# Swapping side chains on a minibinder for an Ipomoea triloba protein

The starting design is a 64-residue minibinder that lays its first helix across a largely hydrophobic target surface and pairs its first strand with a target strand. The target is myrosinase-binding protein 2-like isoform X1 from Ipomoea triloba, possibly just one domain of it. All structures and binding changes here are computed, not measured.

Target sequence: METKIIDSKIFKIDLMPSHHSDAVWDECDLGEVVGILISYNTSNIASLCFFYAKNNVFQMPTQHGRLEGSSRMILLDYPTEILTSVHGYRNAKNVTSITFVTNKAKYGPFGKVYSNNWSTNDDSFDLQLESKVGLISGFHGTVYNGCIGSIGVYLTLTSTQSQFSSGQVELEYV

Starting design: MSLLLEVVLALLEVQRQLRKKYKIKKFEPDIEFDFSDEKGEAKVVIEFEKEDGEVKEKSVTVKV

Predicted starting complex, target first:
């Protein structure tokens, strides 16, 4: 058996404290994000479903929260479009707004609309990835009252010597 | 979950084909799920930008 040592490490990052939850979900090291299904209403992010590819093999997704309200699907231009930021707002119970930013585009905000700074009761959260630090390789969080309670990420640190074969890359489906 | 997976797979293929023909600014479809029949149905609105900067919409129904 041959073990390839890759200079990478997985870090679990909490974007917010979690106070109330009916369920915990945890998607560690599932690969690169290829898509996100988001449902939301005017108050909260109701559900999140992350789509991953690991070694170009599509992973079975799991929906967290209830599918309700408006639904938007982010489909990244895999493999060249990579998540670089996750930011938004939360109240004491739930994630109220979320925005995903890539090296190519901004998707969102989804959920509650914030105009100007006059809503001071909701807390912000913000993850910005500096170039070459690592890749988001998973998400974790909670469900509260059927909606998204909290969210965090997993980062896989990348080696500067990591090689990805260029050319056509096609996802394998289950 | 079956409808969800079918929608994802269909949209991945549609995205691949559209990106061969057009410069797409964002691929962020709106989806309306309807689980009222046995397998379900999703209505999808796809927005994309052509090379001349014109933004177009296409509606697709995915049924399982």
């Amino acid at each position: 058996m041959e073990t390839k040592i890759i200079d990478s490490k997985i870090f679990k990052i909490d974007l917010m404290p979690s106070h109330h939850s009916d369920a915990v979900w945890d998607e560690c090291d599932l690969g690169e994000v290829v898509g996100i299904l988001i449902s939301y209403n005017t108050s909260n992010i109701a559900s999140l479903c992350f789509f991953y590819a690991k070694n170009n093999v599509f992973q079975m997704p799991t929906q967290h929260g209830r599918l309700e309200g408006s639904s938007r699907m982010i489909l990244l231009d895999y493999p060249t479009e990579i998540l670089t930021s996750v930011h938004g707002y939360r109240n004491a119970k739930n994630v109220t707004s979320i925005t995903f930013v890539t090296n190519k585009a901004k998707y969102g905000p989804f959920g509650k609309v914030y105009s100007n700074n006059w809503s001071t009761n909701d807390d912000s959260f913000d993850l910005q990835l500096e170039s070459k630090v690592g890749l988001i390789s998973g998400f974790h969080g909670t469900v509260y009252n059927g909606c998204i309670g909290s969210i965090g990420v997993y980062l896989t640190l990348t080696s500067t010597q990591s090689q990805f074969s260029s050319g056509q890359v096609e996802l394998e489906y289950v | 979950m079956s409808l969800l997976l079918e929608v994802v797979l269909a949209l991945l293929e549609v995205q691949r084909q559209l990106r061969k023909k057009y410069k797409i600014k964002k691929f962020e479809p709106d989806i309306e799920f309807d689980f009222s029949d046995e397998k379900g149905e999703a209505k999808v609105v796809i927005e994309f930008e052509k090379e001349d900067g014109e933004v177009k919409e296409k509606s697709v129904t995915v049924k399982v």

Along the binder's helix, Leu4, Leu5, Val8 and Leu11 cover the target's Leu37, Met60, Phe51, Phe58 and Met73. Farther along, Gln15 meets target Leu75 and Leu76, and Arg19 forms a salt bridge with target Asp77. On the binder's strand, Pro29 and Ile31 make backbone hydrogen bonds with target Met73 and Ser71.

Each variant is built on the best design so far and compared with it. Swaps always refer to binder residues.

## Arg19→His

Versus the starting design, the Arg19→His variant is predicted to be the weaker binder. Histidine is shorter than arginine and mostly uncharged, so it probably cannot keep the salt bridge to target Asp77. The variant has no reliable pose to confirm this.

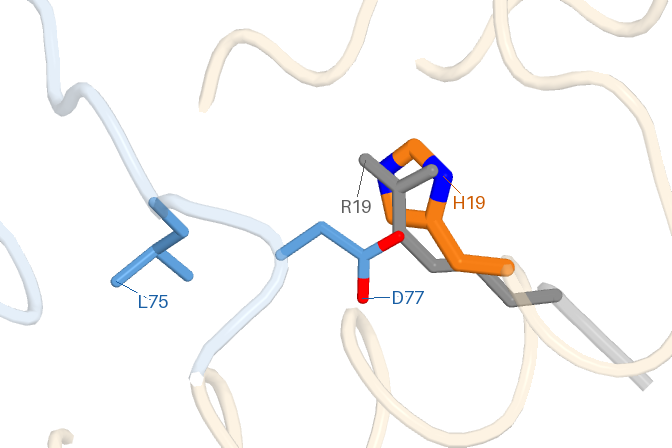
Arg19→His laid onto the earlier pose, with the old side chain gray, the new one orange, and target Leu75 and Asp77 blue. Each close-up shows one of several predicted models, with close polar atoms joined by dashes; the text follows the consensus of the predictions, so the two can differ.

## Leu4→Phe + Leu12→Arg

The predicted effect of Leu4→Phe + Leu12→Arg on affinity is strongly detrimental. Originally, Leu4 rests on target Leu37 and Leu12 grazes target Leu75 and Leu171; afterward, the binder's placement is uncertain. Extra bulk or a charge among hydrophobic groups could each be responsible.

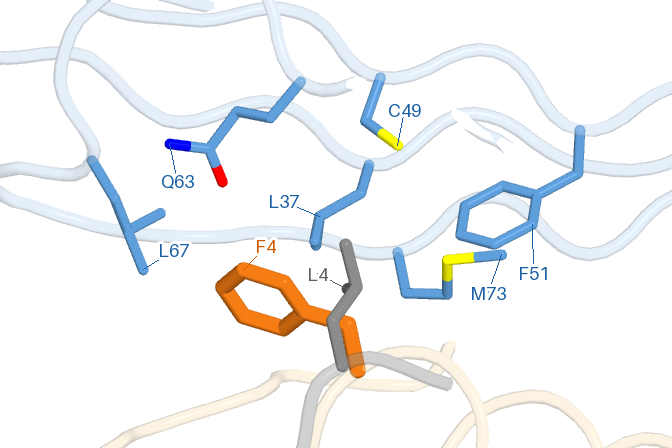
Leu4→Phe among target Leu37, Cys49, Phe51 and Leu67.

## Arg19→Tyr

Arg19→Tyr is worth a look, because it sharply impairs predicted binding. No dependable pose emerges, but a rigid, neutral ring seems a poor substitute for a flexible cation opposite target Asp77.

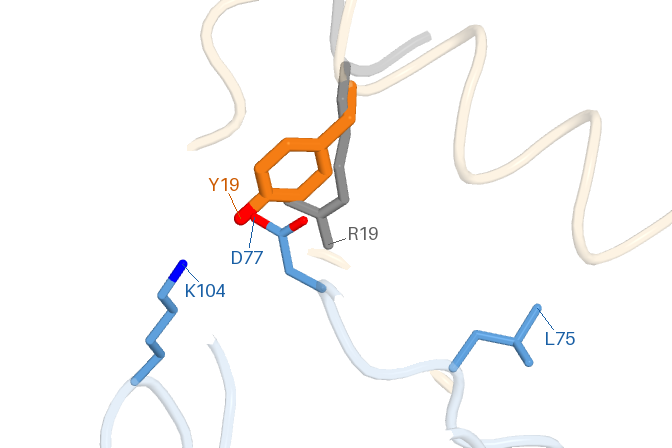
Arg19→Tyr overlaid on the earlier pose, near target Leu75, Asp77 and Lys104.

## Met1→Asn

The model suggests that Met1→Asn leaves affinity much higher than before. Neither residue holds a steady contact with the target. Elsewhere, binder Ile24 gains a backbone hydrogen bond to target Lys104, whose positive charge also comes close to binder Arg19. Binder Glu28 loses target Phe110, and binder Asp30 loses its packing and salt bridge with target Arg72. These mixed changes do not explain the gain, but this becomes the best design so far.

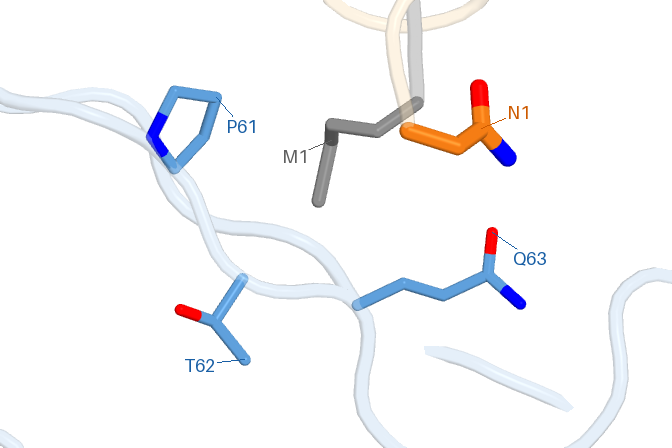
Met1→Asn beside target Pro61, Thr62 and Gln63.

## Gln15→Arg + Val44→Ile

Gln15→Arg + Val44→Ile is expected to improve binding. By this stage Gln15 only leans on target Leu75. Arg15 keeps that contact and hydrogen-bonds to the backbone of target Leu75 and Leu76, a job suited to its reach and multiple donors. Residue 44, on the binder's second strand, has no stable target contact either way.

The pose also shifts: binder Leu4 reaches target Phe51, Leu5 trades target Met60 for Phe58, and Val8 reaches target Met73. Binder Arg19 escapes the like charge of target Lys104. Neither swap can be credited alone, and both carry forward.

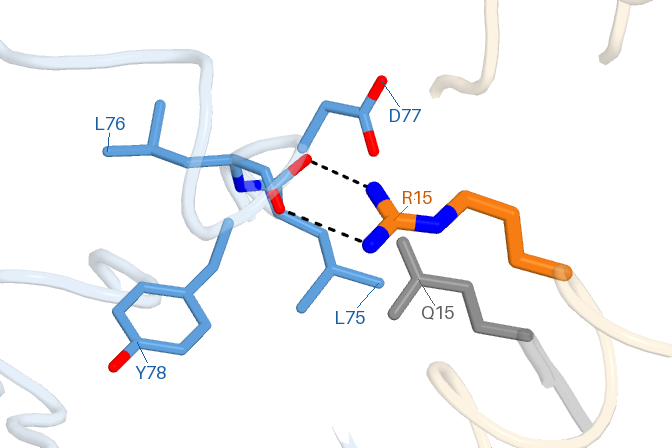
Gln15→Arg with target Leu75, Leu76, Asp77 and Tyr78.

## Leu11→Asn + Pro29→Leu

Versus the best design so far, Leu11→Asn + Pro29→Leu is predicted to give a much weaker binder. Both original residues press against target Met73, and the variant cannot be placed reliably. A polar asparagine may suit that greasy spot poorly, or losing proline may unsettle the strand pairing.

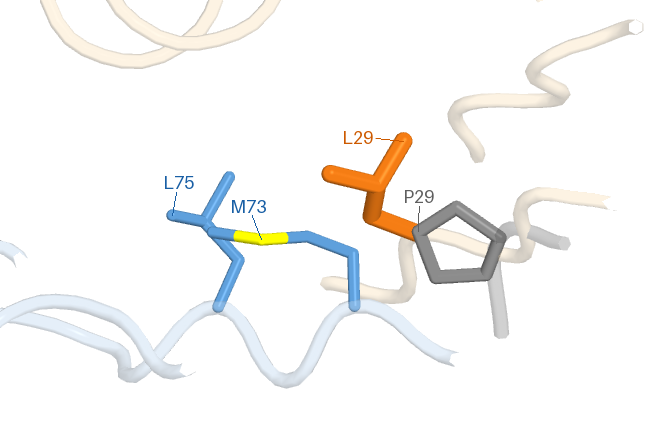
Pro29→Leu next to target Met73 and Leu75.

## Leu5→Tyr

For Leu5→Tyr, the computed effect on affinity is strongly detrimental. Leucine touches target Phe58, Pro61 and Tyr173, while tyrosine keeps the first two and exchanges Tyr173 for Met60. The ring may fit awkwardly, though this modest change hardly accounts for so large a loss.

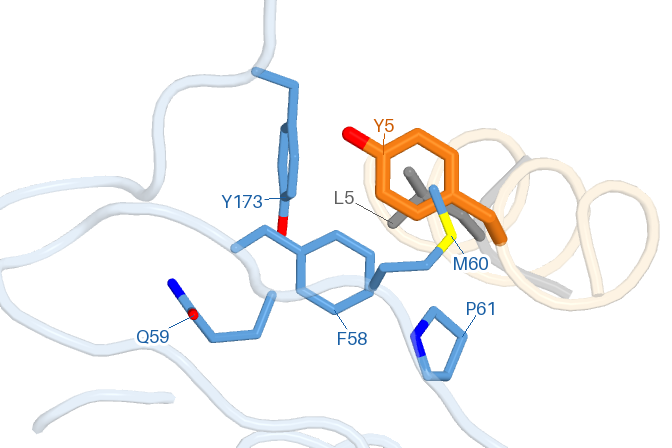
Leu5→Tyr among target Phe58, Met60, Pro61 and Tyr173.

## Arg19→Leu

Arg19→Leu deserves a look, because it impairs modelled binding. The salt bridge with target Asp77 disappears, and leucine finds no lasting contact in its place. Together with histidine and tyrosine, this suggests the position needs a long, positively charged side chain.

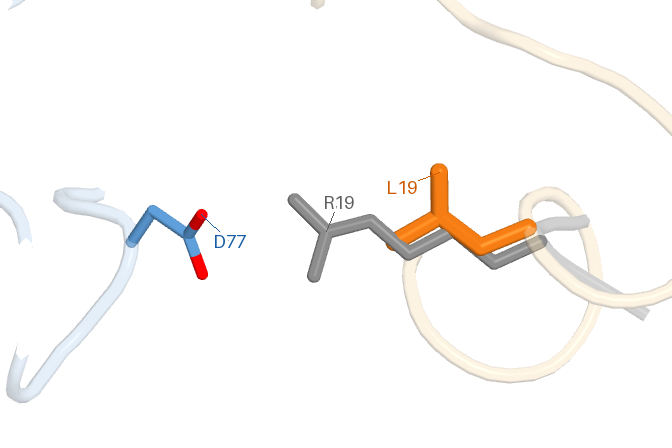
Arg19→Leu opposite target Asp77.

## Asn1→Tyr + Pro29→Gln

The model suggests that Asn1→Tyr + Pro29→Gln leaves affinity far lower than before. In the best design so far, Asn1 now makes a backbone hydrogen bond with target Pro61, as Pro29 does with target Met73. The variant has no trustworthy pose, and either swap could be at fault.

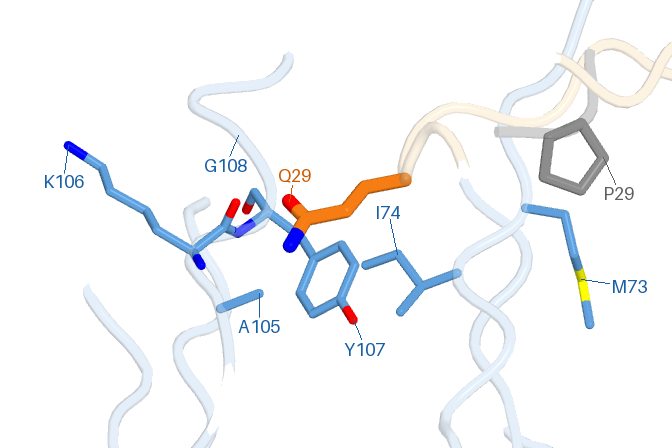
Pro29→Gln laid onto the earlier pose, near target Met73, Ile74 and Tyr107.

## Leu5→Lys + Asp30→Met

Leu5→Lys + Asp30→Met is expected to leave binding about as is. Lys5 keeps target Phe58 and picks up Met60 in place of Pro61 and Tyr173, perhaps using its hydrocarbon stem as a stand-in for leucine. Met30 still lies against target Arg72, but lacks the salt bridge that Asp30 has regained by now. That bridge may be dispensable, or the swaps may offset each other. Neither is kept.

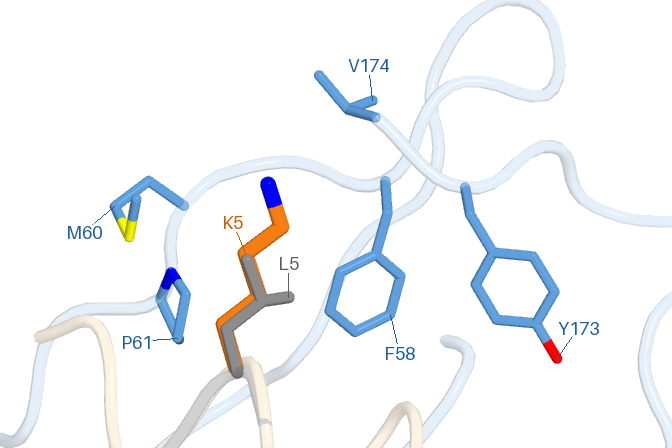
Leu5→Lys with target Phe58, Met60, Pro61 and Tyr173.

## Leu5→Ala

Against the best design so far, the Leu5→Ala variant is predicted to bind far more weakly. Its pose is uncertain, but a lone methyl group probably cannot span target Phe58, Pro61 and Tyr173 as leucine does. Given the tyrosine and lysine results, this spot seems to prefer some length and flexibility.

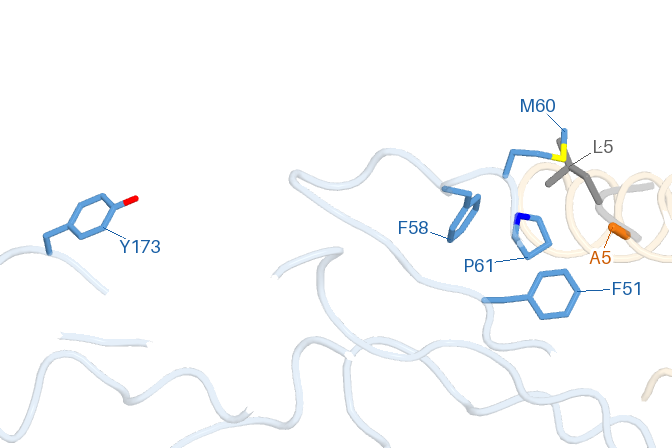
Leu5→Ala near target Phe58, Met60, Pro61 and Tyr173.

## Arg15→Tyr

The expected effect of Arg15→Tyr on affinity is severely detrimental. The model settles on no clear pose. Tyrosine's single hydroxyl presumably cannot reproduce arginine's hydrogen bonds to the backbone of target Leu75 and Leu76.

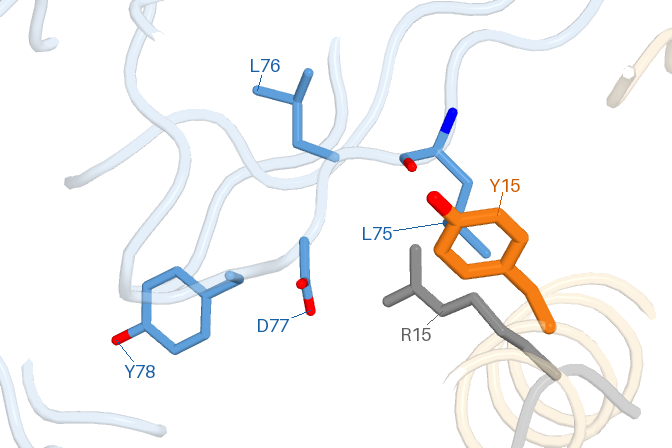
Arg15→Tyr overlaid on the earlier pose, beside target Leu75, Leu76, Asp77 and Tyr78.

## Val8→Leu

Val8→Leu is worth a look, because it improves predicted binding. Valine contacts target Phe51, Phe58 and Met73. Leucine keeps both aromatic partners, gives up Met73 and reaches target Val34, suggesting that its extra carbon fills this hydrophobic patch better. Nearby, binder Leu4 gains target Pro61, and binder Leu5 moves from target Phe58 to Met60. The swap carries forward.

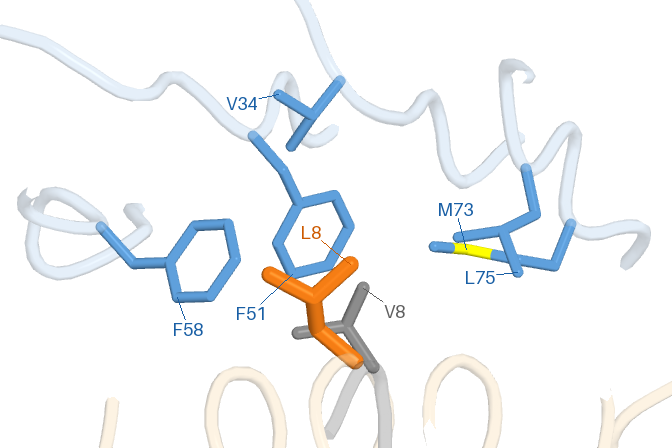
Val8→Leu among target Val34, Phe51, Phe58 and Met73.

## Leu4→Phe

The model suggests that Leu4→Phe, now on its own, leaves affinity lower than before. Leucine nestles among target Cys49, Phe51, Pro61 and Gln63. Phenylalanine loses Pro61 while adding target Leu37 and Leu67. Touching more residues need not mean fitting better, and the flat ring may be a poorer shape for this site.

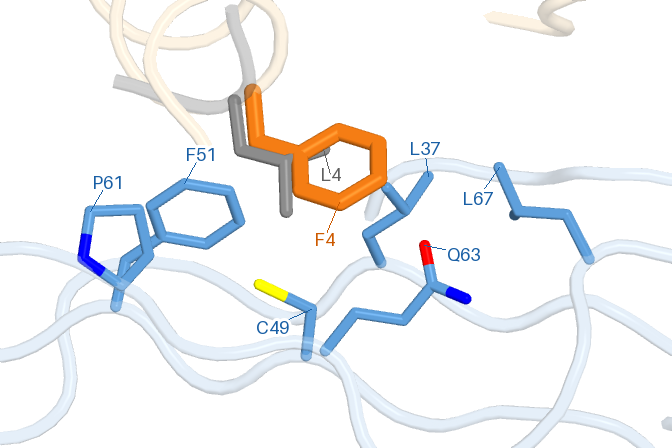
Leu4→Phe with target Leu37, Cys49, Phe51, Pro61, Gln63 and Leu67.

## Ser2→Tyr + Pro29→Phe

Ser2→Tyr + Pro29→Phe is expected to weaken binding greatly. Tyr2 rests on target Met60, which serine only brushes. Phe29 preserves the contacts with target Met73 and adds Leu75, while binder Lys26 engages target Ala105, Lys106 and Tyr107.

However, binder Leu4 loses target Gln63, and target Leu75 loses both its hydrogen bond from binder Arg15 and its contact with binder Phe27. The added bulk may displace more valuable interactions, though the two swaps cannot be separated.

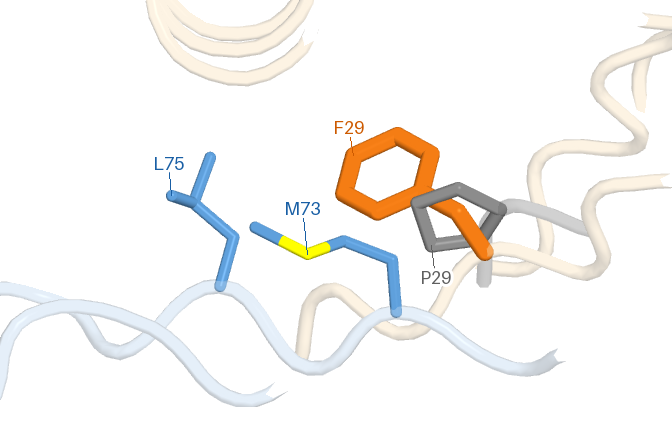
Pro29→Phe beside target Met73 and Leu75.

## Asn1→Ser

Versus the best design so far, the Asn1→Ser variant is predicted to bind about equally well. Both residues hydrogen-bond to target Pro61 through the backbone, which may be why either small polar side chain serves. Asn1 stays.

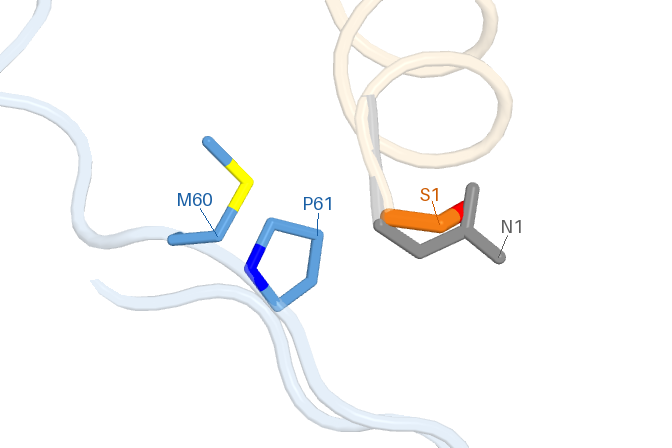
Asn1→Ser near target Met60 and Pro61.

## Phe33→Glu

The modelled effect of Phe33→Glu on affinity is detrimental. Phenylalanine covers target Leu37 and Leu67, whereas glutamate holds no steady contact, plausibly because a charge offers little to two leucines. Binder Ile31 picks up target Leu37, but binder Leu4 loses target Gln63.

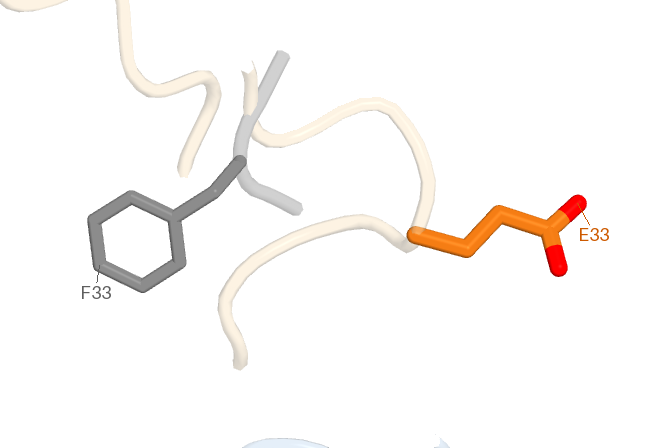
Phe33→Glu with the old binder laid onto the new pose and no target residue close enough to draw.

## Leu11→Met

Leu11→Met merits a look, because it leaves predicted binding essentially unmoved. Both side chains sit on target Met73, which binder Leu8 also touches in this variant. Similar size and hydrophobicity probably make them interchangeable, and Leu11 stays.

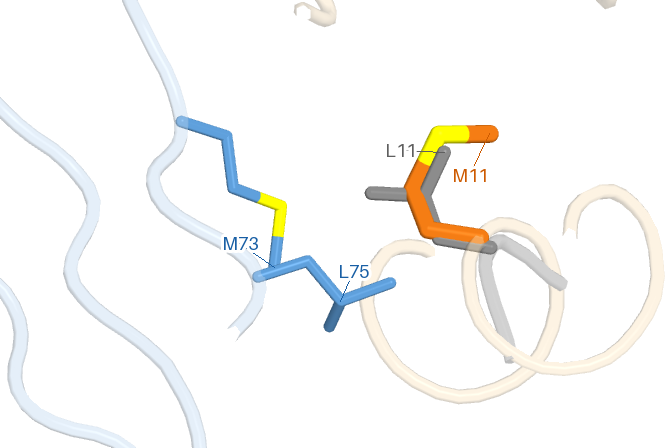
Leu11→Met next to target Met73 and Leu75.

## Ile31→Lys

The model suggests that Ile31→Lys leaves affinity far lower than before. Isoleucine pairs its backbone with target Ser71 and sets its side chain against target Met73. The variant's placement is unreliable, but trading a strand-favoring hydrophobic residue for a charged one could disturb both roles.

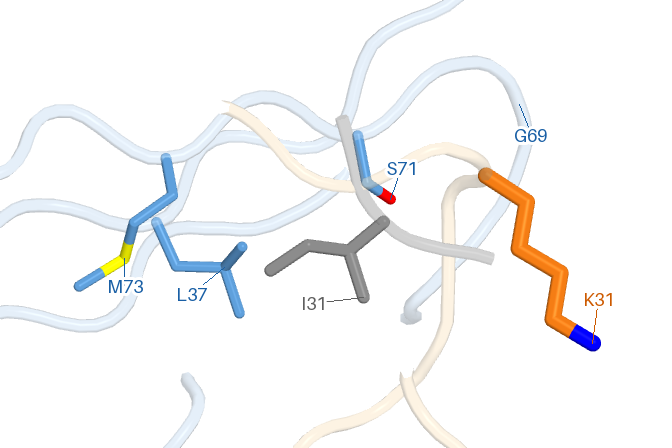
Ile31→Lys laid onto the earlier pose, near target Leu37, Ser71 and Met73.

## The final design

The best design overall combines Met1→Asn + Val8→Leu + Gln15→Arg + Val44→Ile. It is predicted to bind far better than the start, with a confidently modelled interface.

Final sequence: NSLLLEVLLALLEVRRQLRKKYKIKKFEPDIEFDFSDEKGEAKIVIEFEKEDGEVKEKSVTVKV

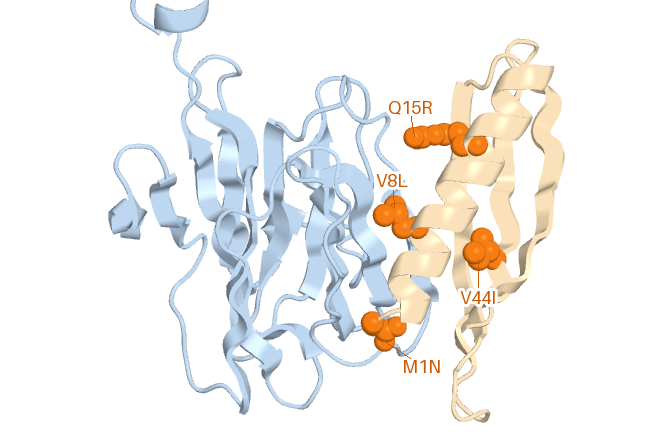
The final complex, with the target pale blue, the binder pale orange, and side chains that differ from the start as orange spheres.

## What this target wants

The predictions favor a helix that presents medium-sized hydrophobic side chains to the target surface around Phe51, Phe58, Pro61 and Met73. That means leucine at binder positions 4, 5 and 8, and leucine or methionine at 11. Aromatic rings at 4 or 5 and alanine at 5 fare worse, while lysine at 5 is tolerated alongside Asp30→Met.

Farther along the helix, they favor arginine at 15 for the backbone of target Leu75 and Leu76, and at 19 for target Asp77. Binder position 1 does best with a small polar residue, although the contacts do not say why.

On the binder's strand, the predictions favor keeping Pro29 and Ile31 paired with target Met73 and Ser71, and Phe33 over target Leu37 and Leu67. They argue against lysine at 31 and glutamate at 33, both charges facing hydrophobic surface. Replacing Pro29 also looks risky, though every such variant carries a second swap.